Researcher: How does a helical binder grip a surface where aromatic and aliphatic side chains lie among polar and charged ones? That is the problem posed by this HTH TetR-type domain-containing protein from Alphaproteobacteria.

The target sequence is: MDRELIVSAALELTLEKGLEALSLRSLATRLEVKAPSLYWHFESKQDLFAAMGERLLRQCLDGMDAHDGWETWLFSFGRQLWRAQVSMRDSGRLLMAIRANAVGTERFSQSVADKLAPFGLSYATANMMQWSVQALITGWLTFHQAGDCKFEDQVEASAMDSLRVLVDGWKSHGQGAS

The starting minibinder, 73 residues long, is: GRELLDALFELLSDFMRNIDNPFDRVAVPIAAQFVQYIRFLLDEEDDDDDDDFFDDDFDDEDDDDFDDLFDDF

Predicted structure:
Amino acid sequence: MDRELIVSAALELTLEKGLEALSLRSLATRLEVKAPSLYWHFESKQDLFAAMGERLLRQCLDGMDAHDGWETWLFSFGRQLWRAQVSMRDSGRLLMAIRANAVGTERFSQSVADKLAPFGLSYATANMMQWSVQALITGWLTFHQAGDCKFEDQVEASAMDSLRVLVDGWKSHGQGAS
Amino acid sequence: GRELLDALFELLSDFMRNIDNPFDRVAVPIAAQFVQYIRFLLDEEDDDDDDDFFDDDFDDEDDDDFDDLFDDF
Repeated sequence: MDRELIVSAALELTLEKGLEALSLRSLATRLEVKAPSLYWHFESKQDLFAAMGERLLRQCLDGMDAHDGWETWLFSFGRQLWRAQVSMRDSGRLLMAIRANAVGTERFSQSVADKLAPFGLSYATANMMQWSVQALITGWLTFHQAGDCKFEDQVEASAMDSLRVLVDGWKSHGQGAS
Repeated sequence: GRELLDALFELLSDFMRNIDNPFDRVAVPIAAQFVQYIRFLLDEEDDDDDDDFFDDDFDDEDDDDFDDLFDDF
């Protein structure tokens, strides 16, 4: 049983029925395996959730439109992240799970650093930027999903406007150029 | 605990409803995400329905140990 196959099935179940419906039994049934086969690949549910979160982040990277600098890269990443999280409830919990998982976080951070290095960004700066984008987008969705949604008709536009402000802030400070 | 985090989130939500400053529209959502991350860590510690997902003792099948049902006869 391939770890990536397990993660794909877990994401499909979460998309269909929410994270609370994801269980060892439902996942084993969907994959037509015995539950111990799944435990061999993951030591805890938080470990699986972190792997699912990493997959969501990588899908955002894969779905990005053309970009010609780190500013457009950050904006495209934030827009993909917004759309991925809106389309899947509980995605915020998955993104928090990978943030709490050191191995998965390091692996994703290296991918981001590799993609931003051609634009002259160091590992540290590239990842401070992309993590700030994640925090901003997930924070906006938390307000949208948890309470009175008075931004209902324009919440995405408002979040993207805030993303522009964040990116402009990074431009003003640069990677230590000021 | 959670009660303080809920109060902080409600305060940030009220603050968010009343701001039109572009800088605060960045800062407040990031602060809210930080609050929710701490809440996530507390929930992970409490983990009071973990048998919904992982069964740590796979030494035997559950009470539905006849899932294939021998009575295909």

Modeller: Every structure and binding outcome here comes from prediction, not measurement. Each trial is compared with the running best, and mutated positions are always the binder's.

Researcher: The first trial changes F to Y at position 40, which lies against target M96 and A97, and D to F at 67, which has no steady contact. Positive, negative or null for affinity?

Modeller: Null, by prediction, so the start remains the running best. Y40 keeps both contacts and F67 finds none. The added hydroxyl seems to be tolerated without contributing.

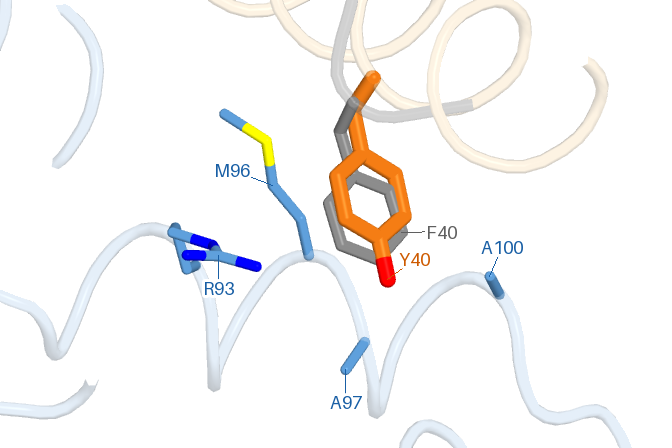
F to Y at position 40 near target M96 and A97, with the old side chain gray, the new one orange and target residues blue. In every panel, a dashed line is a polar contact in that particular model; a bond that most other predictions lack is treated as absent in the text.

Researcher: Would I regret ordering A to I at position 32, on helix 2 against target F143, with L to H at 69, away from the interface?

Modeller: No, predicted binding improves, and both are carried forward. The pose shifts, I32 settles against target G139 and T142, and binder R17 reaches F143. H69 makes no steady contact. A larger hydrophobic group plausibly fills the space over the glycine, though the mutations aren't tested separately.

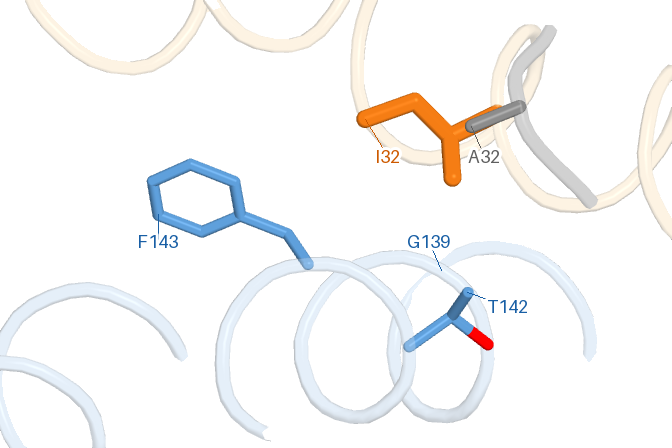
A to I at position 32, with target G139, T142 and F143.

Researcher: Now helix 2 takes P to A at position 29, Q to S at 33 and E to F at 44. The old residues touch target L136 and W140, A135 and T138, and Q46, respectively. Does that damage binding?

Modeller: It doesn't; modelled binding improves, and all three join the running best. A29 sits against target G139 and W140, S33 adds a hydrogen bond to the backbone of A135, and F44 still meets Q46. Replacing proline may steady the helix, and small residues may let it lie closer, but the credit can't be divided.

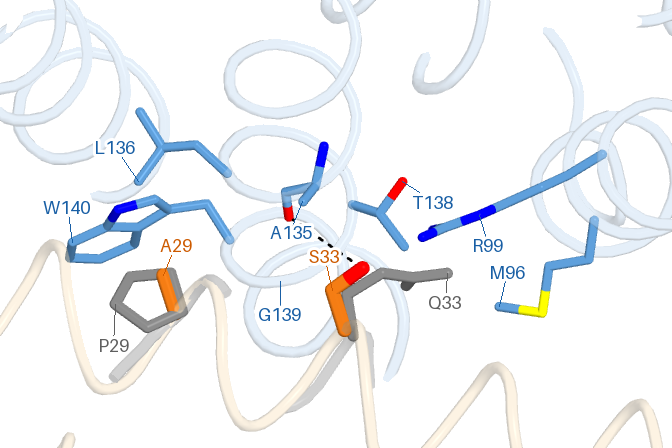
Q to S at position 33 and P to A at 29, with target A135, T138, G139 and W140.

Researcher: Take S to I at position 13, on helix 1 against target F143, and I to T at 19, a loop residue without steady contact. A weaker or stronger partner?

Modeller: Stronger, the prediction says, and both are kept. I13 touches target A146 as well as F143, while T19 stays clear. A nonpolar side chain may suit this patch better than serine, although the loop mutation could also matter.

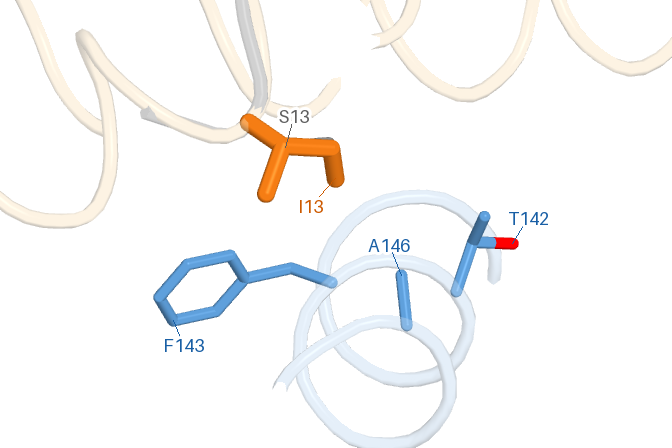
S to I at position 13, with target T142, F143 and A146.

Researcher: L to Q at position 41 and D to G at 49, which only graze target A100 and K45, respectively: good idea or bad?

Modeller: Neither; computed binding holds steady, and they aren't kept. The pose shifts, Q41 still brushes A100, and G49 has no steady contact. Both probably lie too near the rim to matter.

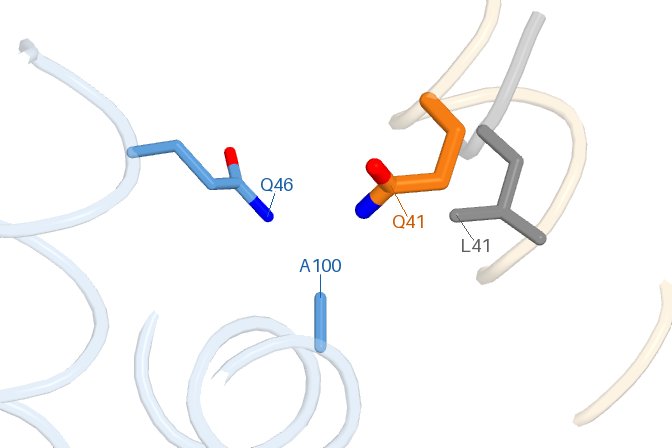
L to Q at position 41, with target Q46 and A100.

Researcher: How do you rate D to E at position 50 with F to L at 58, both on helix 3? The aspartate skims target S44, K45 and Q46; the phenylalanine has no steady partner.

Modeller: Null for predicted affinity, so the running best stands. E50 rests on target S44 and L58 stays free. Keeping the charge and trimming an unengaged ring apparently changes little.

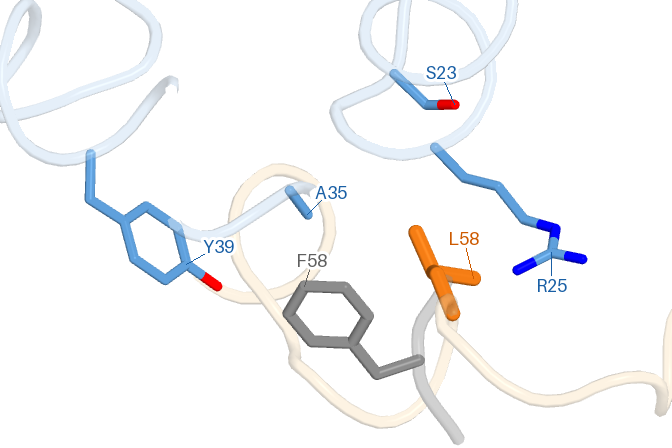
F to L at position 58, with target S23, R25 and Y39.

Researcher: Would I regret P to M at position 22, which just reaches target V165, with A to D at 29, which lies on G139 and W140?

Modeller: Probably; predicted binding gets far worse, and both are dropped. The model cannot place the binder reliably, so there are no new contacts to read. I suspect aspartate, since burying a carboxylate on a nonpolar surface strips its water without compensation, but methionine isn't cleared.

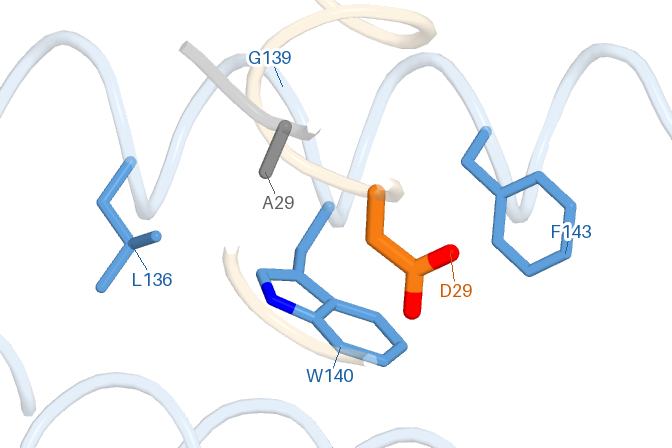
A to D at position 29, laid onto the earlier pose, with target L136, G139 and W140.

Researcher: Assess whether I to W at position 30 with S to R at 33 damages binding. The isoleucine contacts target A135 and L136, the serine A135 and T138.

Modeller: It does; modelled binding suffers badly, with no dependable pose, and neither is kept. Both side chains grow considerably where the helices meet, so crowding is plausible. Arginine also brings positive charge near target R99. Either could be responsible.

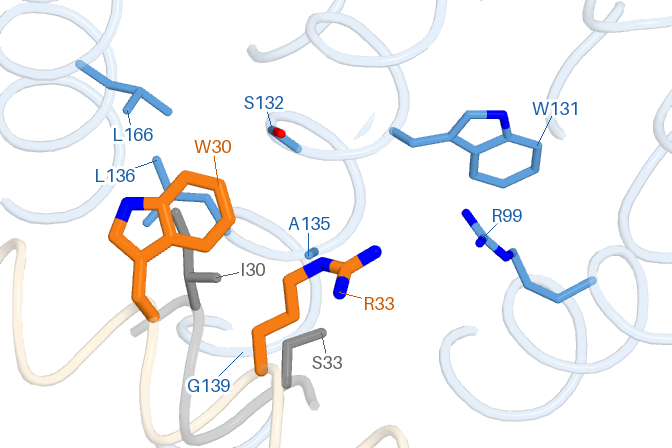
I to W at position 30 and S to R at 33, with target R99, A135 and L136.

Researcher: Consider I to V at position 13, D to E at 50 and F to N at 54. Position 13 touches target F143 and A146, and 50 skims S44 to Q46. Position 54 contacts L24, Y39 and S44, with a backbone hydrogen bond to Y39. Weaker or stronger?

Modeller: Neither, as predicted, so nothing is carried forward. The pose shifts, V13 keeps both contacts, E50 has no steady one, and N54 retains only Y39. The ring at 54 seems dispensable despite its packing.

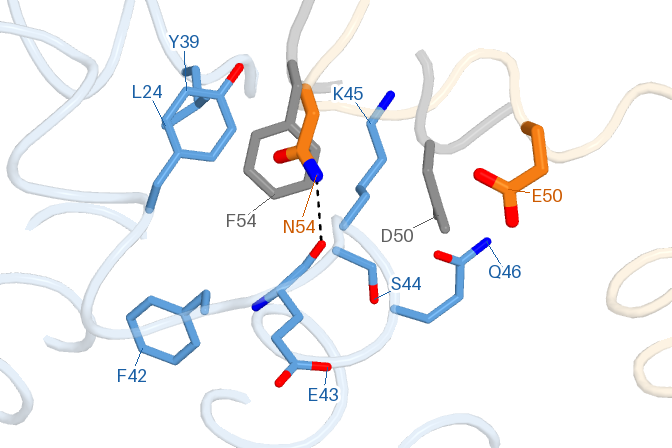
F to N at position 54 and D to E at 50, with target L24, Y39 and S44.

Researcher: Good or bad idea: F to D at position 53 with E to K at 61? The phenylalanine nestles among target S23, L24, K45 and L48, and the glutamate forms a salt bridge with target R25.

Modeller: Neither; expected binding holds, and so does the running best. Both new residues lose steady contact with the target. The contacts don't explain that tolerance, but it suggests helix 3 contributes little.

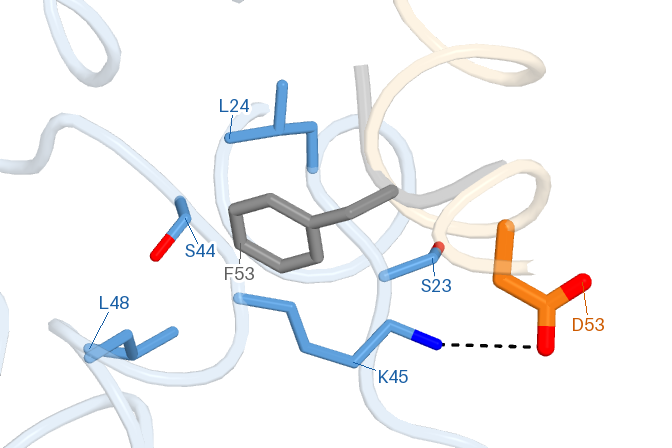
F to D at position 53, with target S23, L24, K45 and L48.

Researcher: Rate I to A at position 13, against target F143 and A146, together with I replacing the unengaged F at 58.

Modeller: Null in the prediction, and neither is adopted. A13 keeps F143 but loses A146, and I58 finds no partner. So reaching A146 probably doesn't explain the earlier gain; even a small nonpolar residue serves at 13.

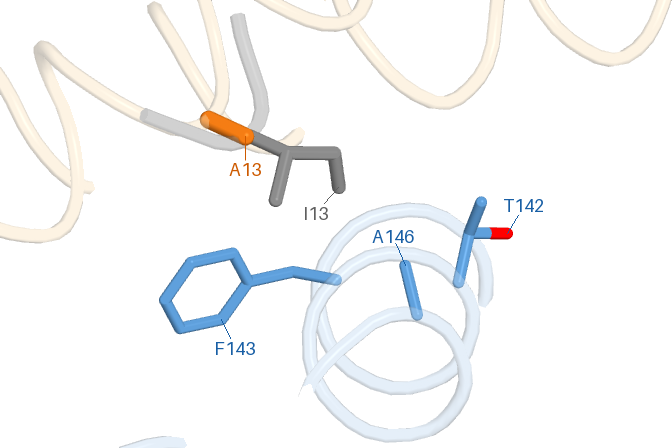
I to A at position 13, with target F143 and A146.

Researcher: Would I regret M to V at position 16, which lies across target W140 and F143, with F to Q at 44, beside Q46?

Modeller: Probably; computed binding gets worse, so both are discarded. V16 still touches both rings and adds target F151, and Q44 still meets Q46. However, binder I13, R17 and A29 lose target A146, F143 and G139, respectively, while other contacts form. Flexible methionine may fit the rings better than branched valine, though losing F44 could also hurt.

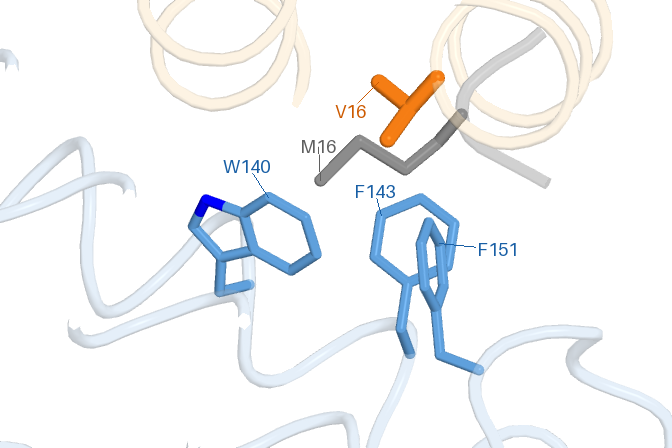
M to V at position 16, with target W140, F143 and F151.

Researcher: Is binding damaged by L to Q at position 41, grazing target A100, plus D to E at both 62 and 65, which lack steady contacts?

Modeller: It isn't; predicted binding is stable, and the running best stays. Q41 again brushes A100 and neither glutamate engages, as fits peripheral positions.

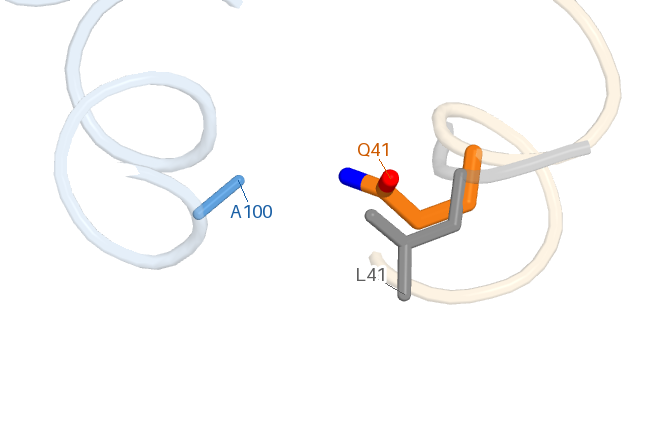
L to Q at position 41, with target A100.

Researcher: Try S to N at position 33, Q to L at 36 and D to E at 50. They start against target A135 and T138, against M96 and T142, and just beside S44 to Q46, respectively. Weaker or stronger?

Modeller: Apparently neither in the model, so none is kept. N33 preserves the packing and hydrogen-bonds to target R99, L36 keeps the same neighbours, and E50 makes no steady contact. Position 33 seems to accept a modest, neutral polar group, though the new bond brings no evident gain.

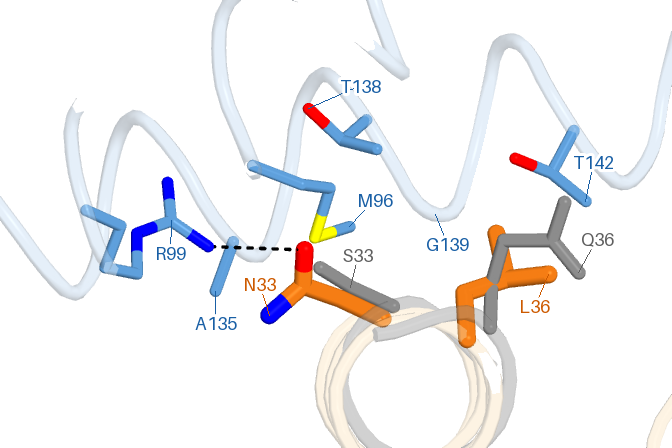
S to N at position 33 and Q to L at 36, with target M96, R99, A135 and T142.

Researcher: R to Q at position 25, lying on target W140, and E to I at 61, salt-bridged to the target's own R25: good idea or bad?

Modeller: Neither; predicted affinity is level, and the running best remains. Q25 still rests on W140, I61 scarcely reaches target R25, and binder F58 picks up target L24 and P36. Neither charge appears essential.

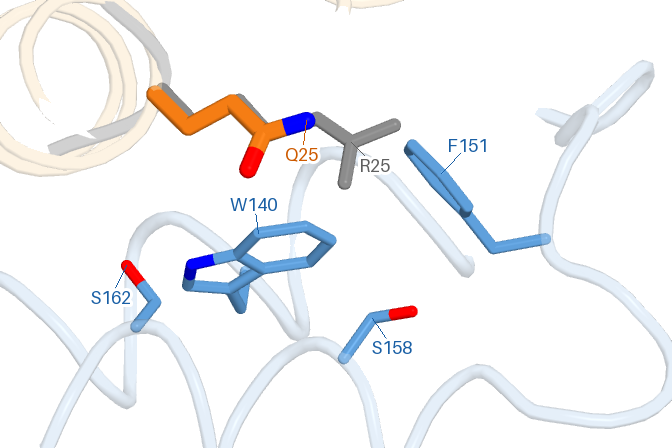
R to Q at position 25, with target W140, F151 and S162.

Researcher: Rate M to E at position 16, on target W140 and F143, with S to D at 33, on A135 and T138.

Modeller: Strongly negative for predicted affinity, and both are dropped. No reliable complex emerges. Each puts a carboxylate into close packing, likely at a cost in lost hydration. Since similarly sized asparagine is tolerated at 33, charge looks likelier than bulk there, but glutamate alone might account for the loss.

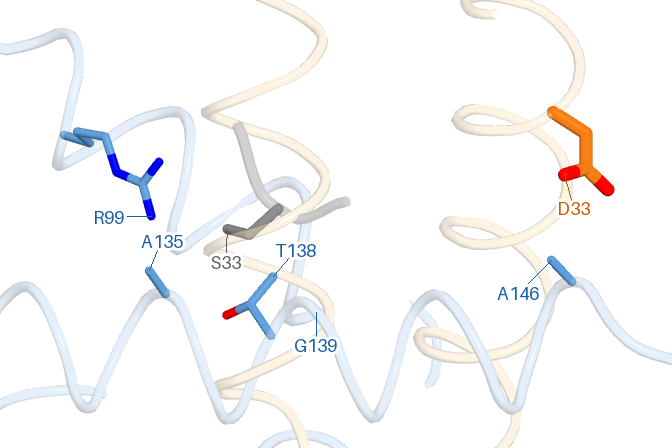
S to D at position 33, laid onto the earlier pose, with target R99, A135 and T138.

Researcher: Would I regret F to L at position 53, among target S23, L24, K45 and L48, with F to S at the unengaged 58?

Modeller: Not really; modelled binding is unchanged, as is the running best. L53 keeps only target K45 and S58 stays free, again suggesting that these rings are optional.

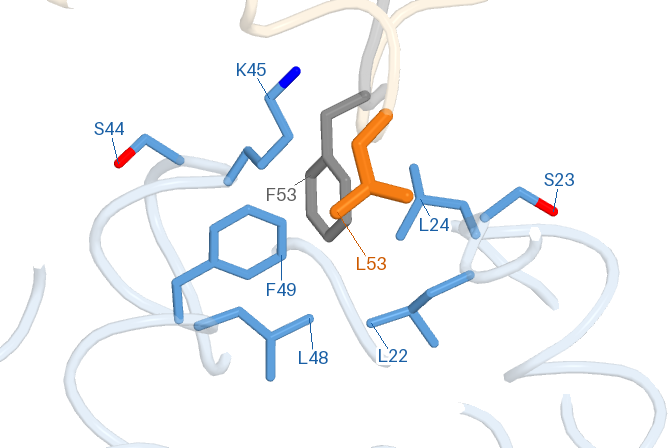
F to L at position 53, with target S23, L24, K45 and L48.

Researcher: Assess I to H at position 32, F to M at 54 and F to Y at 58. Position 32 sits on target G139 and T142, 54 on L24, Y39 and S44, and 58 has no steady contact. Is binding damaged?

Modeller: It is; predicted binding suffers severely, the pose becomes uncertain, and none is kept. Positions 54 and 58 tolerate other substitutions, so I suspect a polar histidine ring fits poorly over G139, though it isn't tested alone.

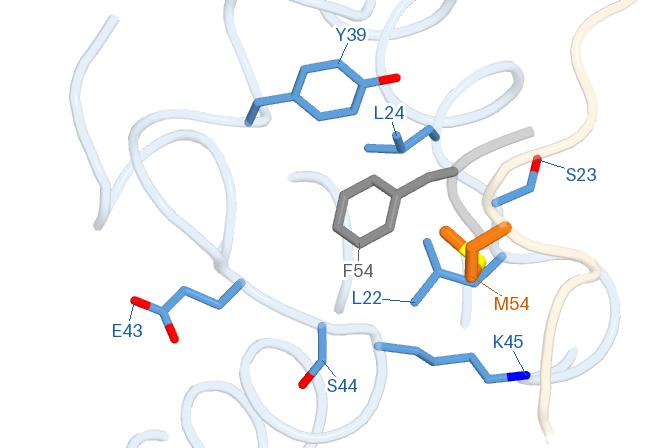
F to M at position 54, laid onto the earlier pose, with target L24, Y39 and S44.

Researcher: Which design is best overall, then?

Modeller: The one from the fourth trial, carrying I13, T19, A29, I32, S33, F44 and H69. It is predicted to bind far better than the start, with a confidently modelled interface.

Its sequence is: GRELLDALFELLIDFMRNTDNPFDRVAVAIAISFVQYIRFLLDFEDDDDDDDFFDDDFDDEDDDDFDDHFDDF

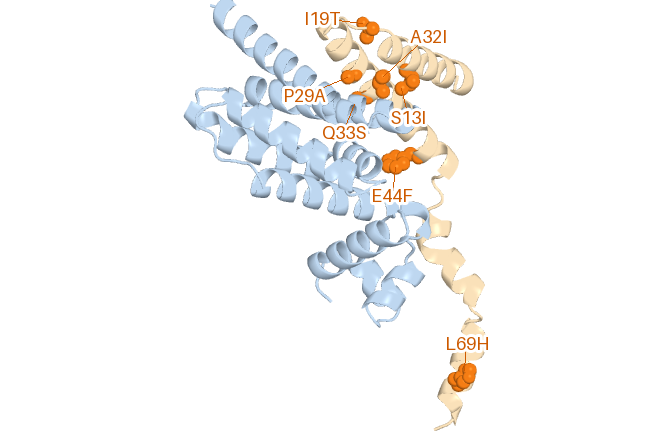
The final complex, with the target pale blue, the binder pale orange and side chains that differ from the start as orange spheres.

Researcher: What does this target want from a binder?

Modeller: The predictions favor close, largely nonpolar packing by helices 1 and 2 along target A135 to F143. On the binder, that means small A29, aliphatic I30 and I32, flexible M16, a nonpolar residue at 13, and neutral serine or asparagine at 33. Binder V26 covers target L136, V165 and L166, Y37 and F40 cover the M96 patch, and F44 meets Q46, though their individual worth is untested. Helix 3's rings and salt bridge appear replaceable.

The predictions disfavor charge at 16, 29 or 33, valine at 16, tryptophan at 30 and histidine at 32, although each of those warnings rests on mutations made in combination.